User: My target is the transcriptional regulatory protein TctD: MKLLLIEDNDTLAHWLARMLRDDNFTVDAARDGDAADRLLQTETYDVVLLDLMLPKLGGKHVLRRLRERRNNVPVIILTASGSVDEKVDCLGAGADDYLVKPFEVRELIARVKALARRHSPEQSADLVCADLSYQTGTRQFTIAGAPLALPSREHAVLEILMRKQGKTVAKSALVDGVFGLDDEPSADAIEIYIHRLRKKLETSRAAIMTLRGLGYLLRERDA

My starting design is a 90-residue minibinder: MPRVERDYEAEVVFRDSAGRYIRADFIIKPNGRGSYPLPDGGTVELMALSDDTYLLMMYDARGRRTAAWVLPASPDPPDPRQPATLRRRR

In silico complex, binder last:
């Protein structure tokens, strides 16, 4: 799941992005409205976190342009102002939620998960491949009911493979889904993550297959 | 400029893991960081993000993060009715 965080304070953006990544999100950051508007035209995101107080192109203008392009990506506004008039203006401009400082980061994360689930109902269904399960609401994997804890990169790879189970996923598609703009994308790192996932799936009836020259495929093992 | 030349105080009111309001005076170092030990062996860490915004992080006795808050600075005294509030002192 890929997020865009639009926040001009570099330190706040760094810490929020870190805490979101600890919850297994891929996070891109934009420091001003012009950069944000450009990313929203060229990249696909599951949820947008938008601070209204941006330099250059203001946050309300970013949201307006986004909706004028008929992009319905969920948007959560982050702000210091809790005025009713500002809330009404932002919701009327097409924001999906509004969160005022002070806020707890767990509340932000819960709202992100809820919006992503509501705006992608087909992607909200729990996923099952043999005894491997993924609860999309909690973003938790299990093997035969037992929790499977994964580092963020491995979690992102396995989520993509679960959503595409039975279909070949190109290595380039995994690179695009796992690495954000500030990362060094690495096809070689994907191979490492696949190797680690195979080891962790040894007890599962689900297996990751390599299709040389084509990519990777998650399916039930041949019995 | 968010950096300061010397230590300063911040008064913070926040809710601990048991739901009790805690009033804490933090000494904030020039790097923008402060720490406050909790009676249960946990800690609260405060980090200045800018002149008017702070990050508050709570840790249990095992060092696990149990809460994180993004707080505005306020000139008013901290209000225990709010979930977390911060006032910078000189």
């Amino acid at each position: 799941m890929k997020l865009l965080l639009i926040e001009d304070n570099d330190t706040l953006a760094h810490w929020l992005a870190r805490m979101l990544r600890d919850d297994n999100f891929t996070v891109d950051a934009a420091r001003d409205g012009d950069a944000a508007d450009r990313l929203l035209q060229t990249e696909t995101y599951d949820v947008v976190l938008l601070d209204l107080m941006l330099p250059k192109l203001g946050g309300k203008h970013v949201l307006r342009r986004l909706r004028e392009r008929r992009n319905n990506v969920p948007v959560i506004i982050l702000t210091a102002s809790g005025s009713v008039d500002e809330k009404v203006d932002c919701l009327g401009a097409g924001a999906d939620d509004y969160l005022v400082k002070p806020f707890e980061v767990r509340e932000l994360i819960a709202r992100v998960k809820a919006l992503a689930r509501r705006h992608s109902p087909e992607q909200s269904a729990d996923l099952v491949c043999a005894d491997l399960s993924y609860q999309t609401g909690t973003r938790q994997f299990t093997i035969a009911g037992a929790p499977l804890a994964l580092p963020s990169r491995e979690h992102a790879v396995l989520e993509i493979l679960m959503r595409k189970q039975g279909k070949t996923v190109a290595k380039s598609a995994l690179v695009d889904g796992v690495f954000g703009l500030d990362d060094e994308p690495s096809a070689d790192a994907i191979e490492i993550y696949i190797h680690r996932l195979r080891k962790k799936l040894e007890t599962s009836r689900a297996a990751i297959m390599t299709l040389r020259g084509l990519g990777y495929l998650l399916r039930e093992r041949d019995a | 400029m968010p950096r300061v030349e010397r230590d300063y105080e911040a008064e913070v009111v926040f809710r601990d893991s048991a739901g009790r309001y805690i009033r804490a005076d933090f000494i904030i170092k020039p790097n923008g960081r402060g720490s406050y030990p909790l009676p249960d062996g946990g800690t609260v860490e405060l980090m200045a993000l800018s002149d008017d915004t702070y990050l508050l992080m709570m840790y249990d006795a095992r060092g696990r993060r149990t809460a994180a808050w993004v707080l505005p600075a306020s000139p008013d005294p901290p209000d225990p009715r709010q979930p977390a509030t911060l006032r910078r002192r000189r």

How does it sit on the target?

Reply: All structures and binding outcomes here are computed, not measured. The binder's sixth strand pairs with the target backbone, A68 hydrogen-bonding to target V105 and V70 to target F103, while binder W69 and P72 lie along target residues 101–104. Binder M47, L55 and M57 gather around W15 on a target helix. From the binder's loops, L49 meets target N9, T11 and L12, and R65 forms a salt bridge with target D22.

User: How does R33D/T53Y/L55N compare in affinity with this parent sequence?

Reply: It is predicted to fall short, with no reliable placement. Binder L55, on strand 5, covers target W15 and M19, whereas R33 and T53 only graze the target. Polar asparagine probably suits that greasy patch poorly, though the edits are not separated.

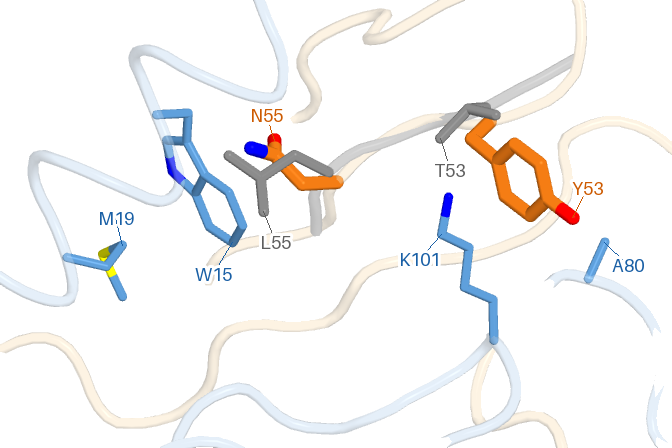
L55N and T53Y near target W15, M19 and K101, with old side chains gray, new ones orange and target residues blue. The close-ups each come from a single predicted structure, whose polar contacts are dashed; some don't hold up in repeat predictions, and the text doesn't count them.

User: Would A84V outcompete the parent sequence?

Reply: Yes, the prediction is that it would, so A84V is carried forward. Either loop residue only brushes target P102. Binder Q82 gains contact with P102 and binder L55 loses target M19, which does not clearly explain the gain.

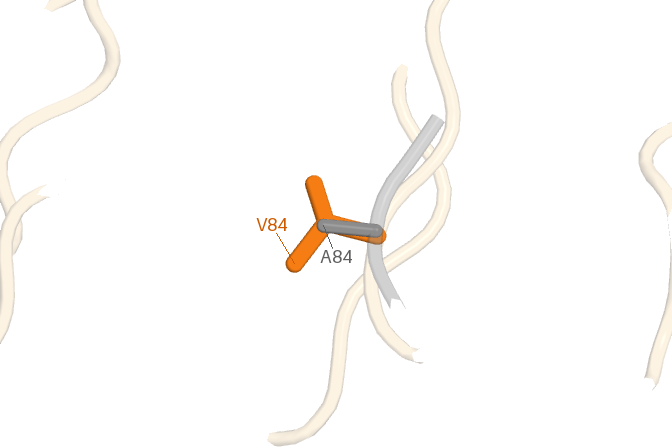
A84V, with no target residue close enough to draw.

User: Is A68H beneficial, detrimental or neutral?

Reply: Strongly detrimental, as modelled. The alanine fits against target M19 and V105 where the backbones pair. With histidine no convincing complex emerges, suggesting too little room for a ring.

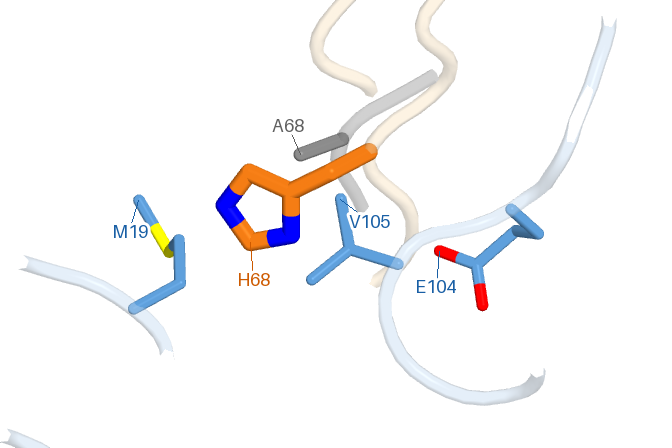
A68H beside target M19, E104 and V105.

User: Is L55F/R65K/L71M a poorer binder than the parent sequence?

Reply: Yes, it is predicted to be poorer. Binder F55 reaches target M19 and binder M71 settles against target P102, but K65 lacks the salt bridge to target D22. That loss or the bulkier ring might outweigh the added packing.

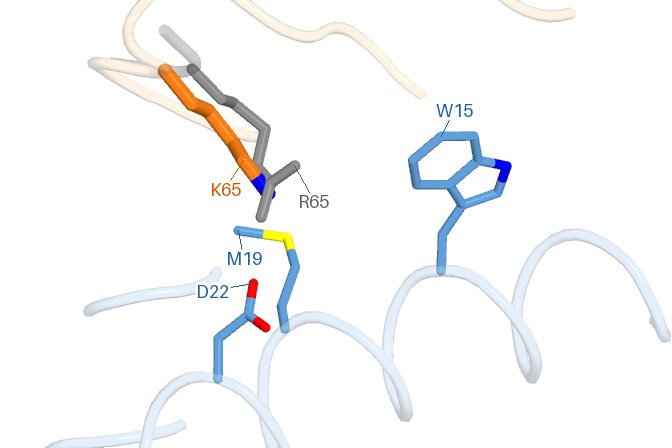
R65K beside target W15, M19 and D22.

User: Does T53E/W69Y/V70Y strengthen, weaken or preserve binding?

Reply: It weakens it greatly, by this estimate, leaving no dependable pose. In the parent sequence, T53 hydrogen-bonds to target K101, W69 spans target P102 to E104, and V70 nestles among target L12, K101 and F103. Tyrosine may be too large at 70, though any of the three could contribute.

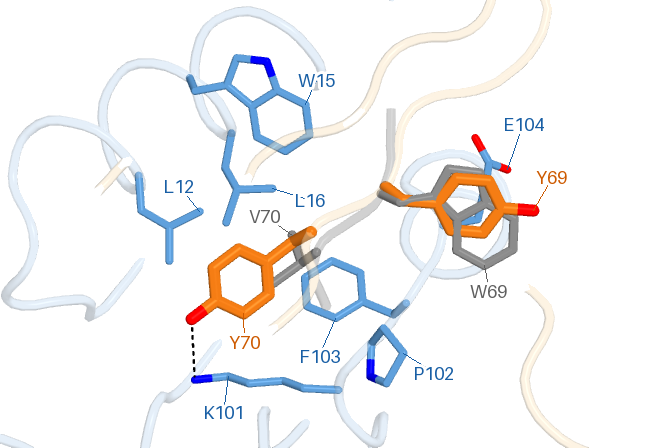
V70Y and W69Y among target L12, W15 and K101 to E104.

User: How does W69F compare with the parent sequence?

Reply: Its predicted affinity falls short. Phenylalanine keeps target E104 but loses P102 and F103, so tryptophan's broader ring seems needed to span this loop.

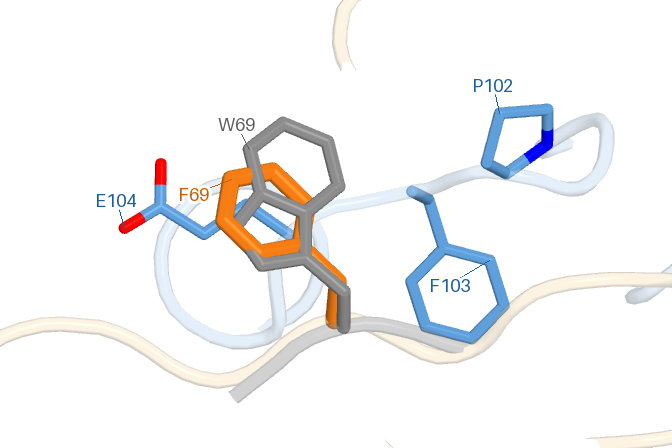
W69F against target P102, F103 and E104.

User: Would L49I/Y59F/V70S outcompete the parent sequence?

Reply: No, it is expected to lose badly, and its placement is uncertain. Serine probably gives up V70's nonpolar packing, and isoleucine's branching may disturb the loop at target T11 and L12. Binder Y59 only skims target W15, making it a less likely cause.

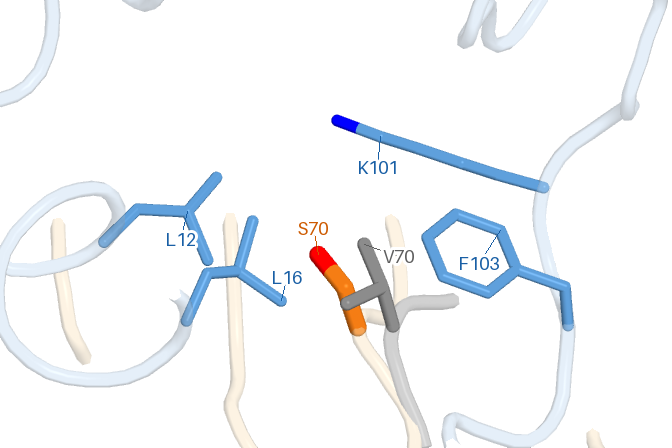
V70S near target L12, L16, K101 and F103.

User: Which label fits A10L/W69F/P72S: beneficial, detrimental or neutral?

Reply: Detrimental, by prediction. W69F, already unfavorable alone, again loses target P102 and F103. Binder S72 only grazes target A80 and K101, where proline rests on K101 and P102. Binder position 10 makes no lasting contact.

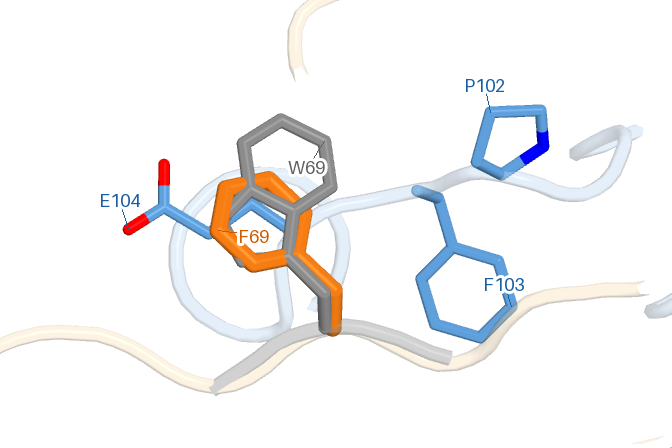
W69F beside target P102, F103 and E104.

User: Is L49Y/Y59F/Q82V a poorer binder than the parent sequence?

Reply: Yes, as computed. Binder Y49 keeps the backbone bond to target N9 and the neighboring packing, V82 still meets target P102, and F59 loses only a faint touch on target W15. These contacts leave the decline unexplained.

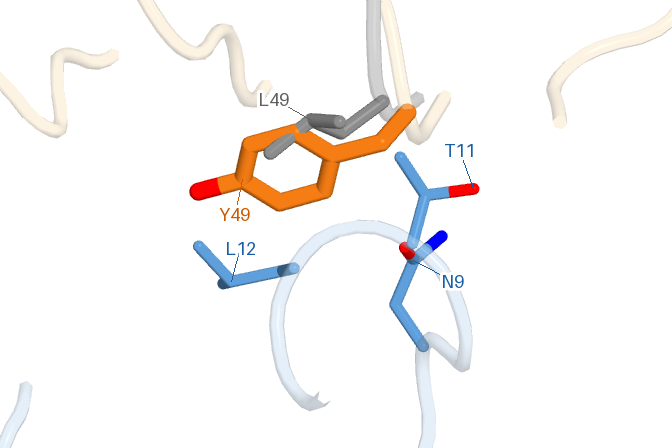
L49Y beside target N9, T11 and L12.

User: What is your estimate for M57H: stronger, weaker or preserved binding?

Reply: Weaker, by this prediction. On strand 5, histidine adds a hydrogen bond to target W15, which binder A68 and V70 now also reach. However, binder M47 loses W15 and A68 loses target M19. A polar ring may unsettle this hydrophobic cluster.

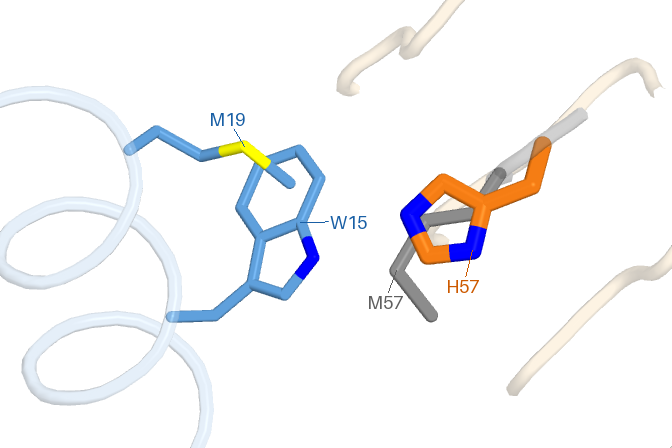
M57H beside target W15 and M19.

User: How does L49K measure up to the parent sequence?

Reply: It falls far short in predicted affinity, with no trustworthy pose. Leucine covers target T11 and L12, and burying a charge there is probably costly.

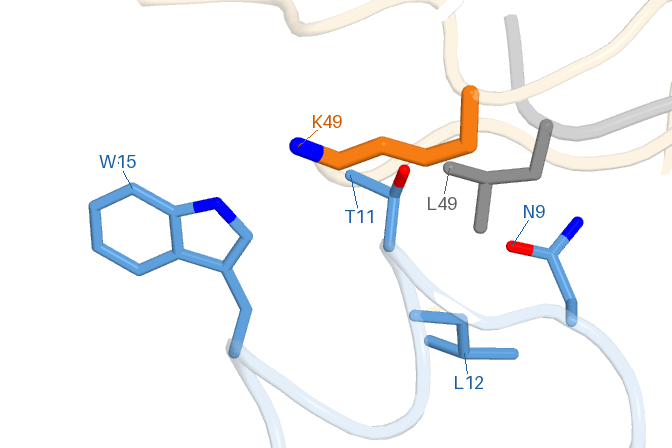
L49K near target N9, T11, L12 and W15.

User: Would M1P/L49M/P72L outcompete the parent sequence?

Reply: Yes, it is expected to, and it becomes the parent sequence. Binder M49 keeps leucine's contacts, L72 retains target K101 while trading P102 for A80, and P1 brushes target T11. Flexible methionine may fit more comfortably, but no single edit can take the credit.

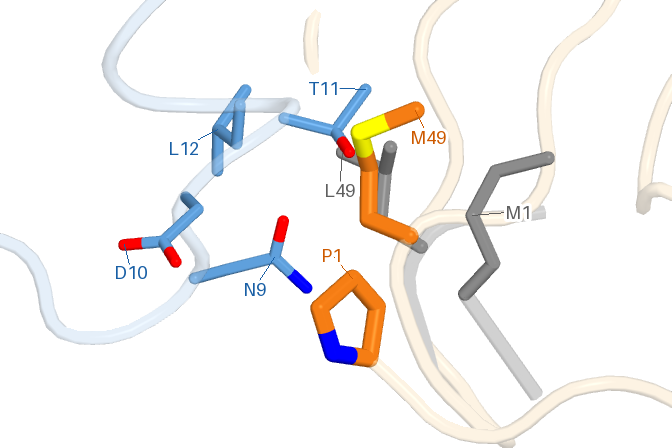
L49M and M1P near target N9, D10, T11 and L12.

User: Is M57L beneficial, detrimental or neutral?

Reply: Neutral, as modelled, so the parent sequence stays. Leucine lies against target W15 as methionine does, suggesting either aliphatic side chain serves.

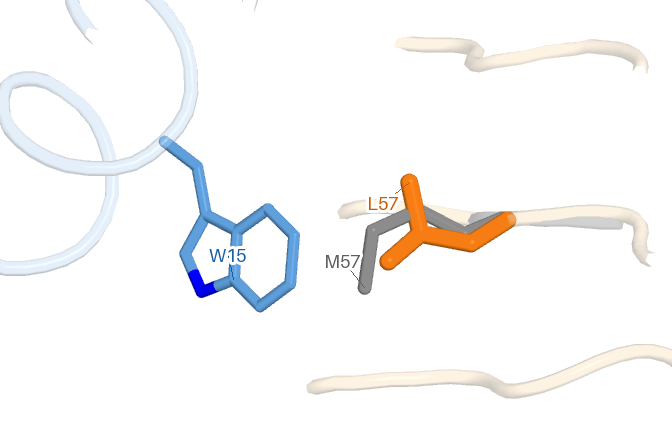
M57L against target W15.

User: Is M49R/L71F/L72K a poorer binder than the parent sequence?

Reply: Yes, far poorer by prediction, and it cannot be placed reliably. Arginine puts charge by target T11 and L12, echoing L49K, while binder K72 may repel target K101. Binder L71 only grazes target P102, and the effect of enlarging it is unclear.

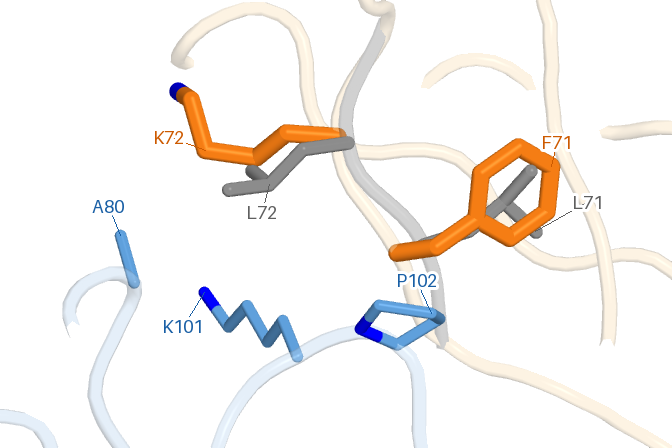
L72K and L71F laid onto the parent sequence's pose, near target A80, K101 and P102.

User: Does M49L/R65F/W69F strengthen, weaken or preserve binding?

Reply: It weakens it, by this estimate. Binder L49 keeps methionine's contacts, but F65 cannot form the salt bridge to target D22, and packing around target W15 shifts. F69 again holds only target E104, making it a likely contributor.

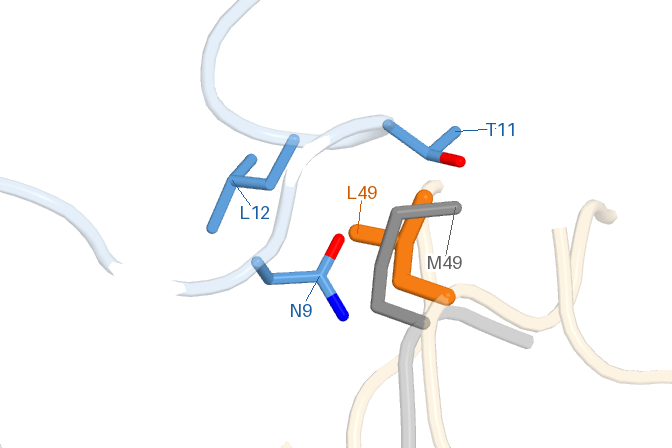
M49L beside target N9, T11 and L12.

User: How does V13L/M57L/L72A compare with the parent sequence?

Reply: It matches it closely in predicted affinity and is not kept. Binder L13 has no stable target contact, L57 still meets target W15, and A72 keeps target K101 while losing A80. A large side chain at 72 appears dispensable.

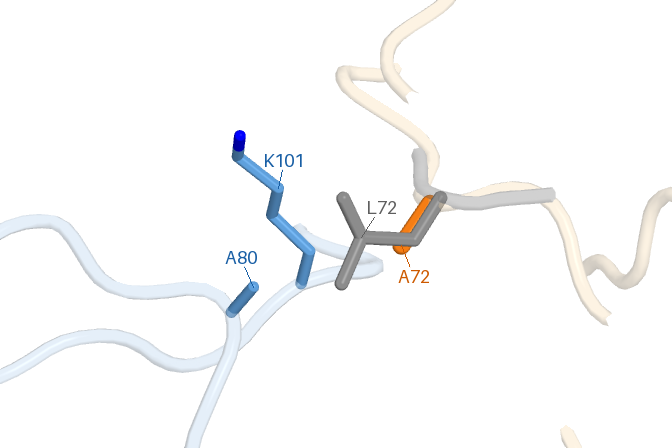
L72A near target A80 and K101.

User: Would M47I/M49F/R65E outcompete the parent sequence?

Reply: No, it is expected to lose. Binder I47, on strand 4, stays on target W15, and F49 reaches it too, but E65 leaves target M19 and D22. Repulsion between glutamate and that aspartate may offset the extra packing.

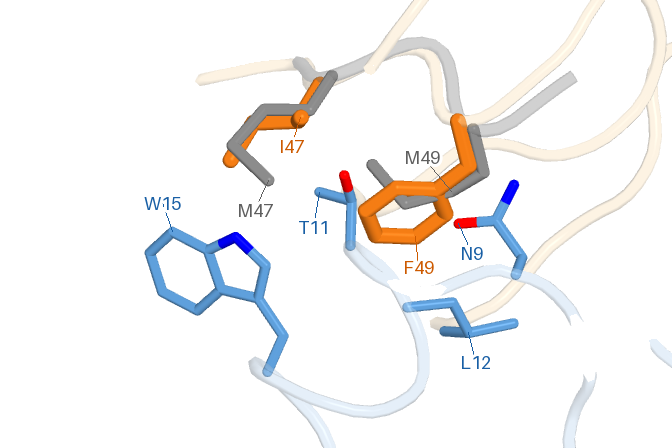
M49F and M47I near target N9, T11, L12 and W15.

User: Choose a label for L55V/L72A/T85S: beneficial, detrimental or neutral.

Reply: Beneficial, by prediction, and all three edits are kept. Binder V55 holds target W15 but releases M19, A72 keeps target K101, and S85 makes no lasting contact. Binder M49, A68 and V70 now reach target W15, perhaps because the smaller valine allows a closer fit, though no design isolates it. The gain comes despite A68 losing target M19 and R65 losing its salt bridge.

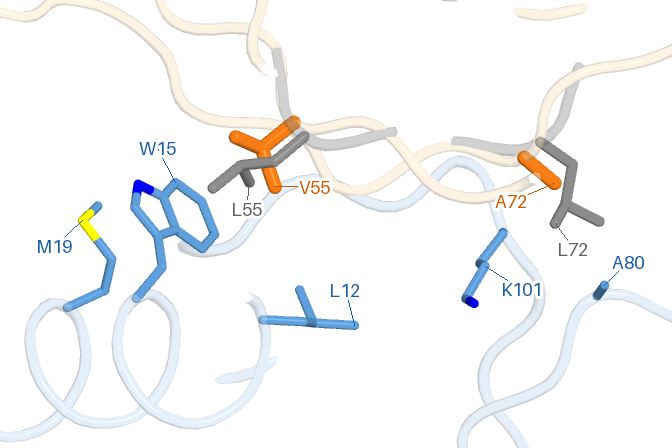
L55V and L72A near target L12, W15, M19, A80 and K101.

User: Which design is best overall?

Reply: The one carrying M1P/L49M/L55V/P72A/A84V/T85S: PPRVERDYEAEVVFRDSAGRYIRADFIIKPNGRGSYPLPDGGTVELMAMSDDTYVLMMYDARGRRTAAWVLAASPDPPDPRQPVSLRRRR

It is predicted to bind far better than the start, with a confidently modelled interface.

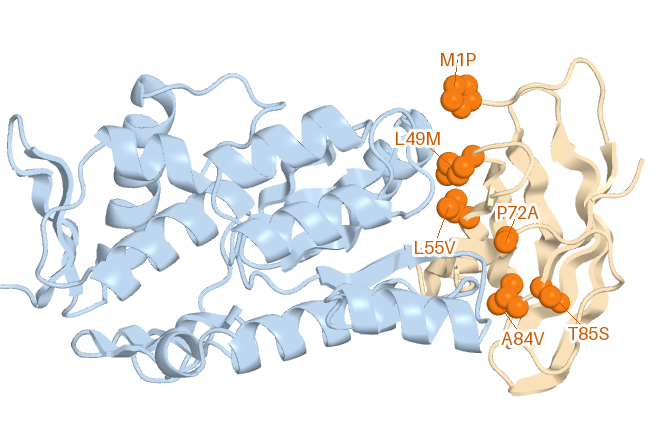
The final complex, with the target pale blue, the binder pale orange and side chains that differ from the start as orange spheres.

User: What does this target want from a binder?

Reply: The predictions favor a strand paired with target F103 and V105, carrying small alanine at 68, broad tryptophan at 69 and compact valine at 70. Around target W15 they favor aliphatic side chains at binder 47, 55 and 57, with methionine or leucine at 49 covering target T11 and L12. Alanine suffices at binder 72. Arginine remains at 65, although its salt bridge appears optional.

They disfavor positive charge at binder 49, histidine at 57 or 68, and phenylalanine at 69. With less certainty, because the edits come in groups, they also argue against serine or tyrosine at 70, asparagine at 55, glutamate at 65 and lysine at 72.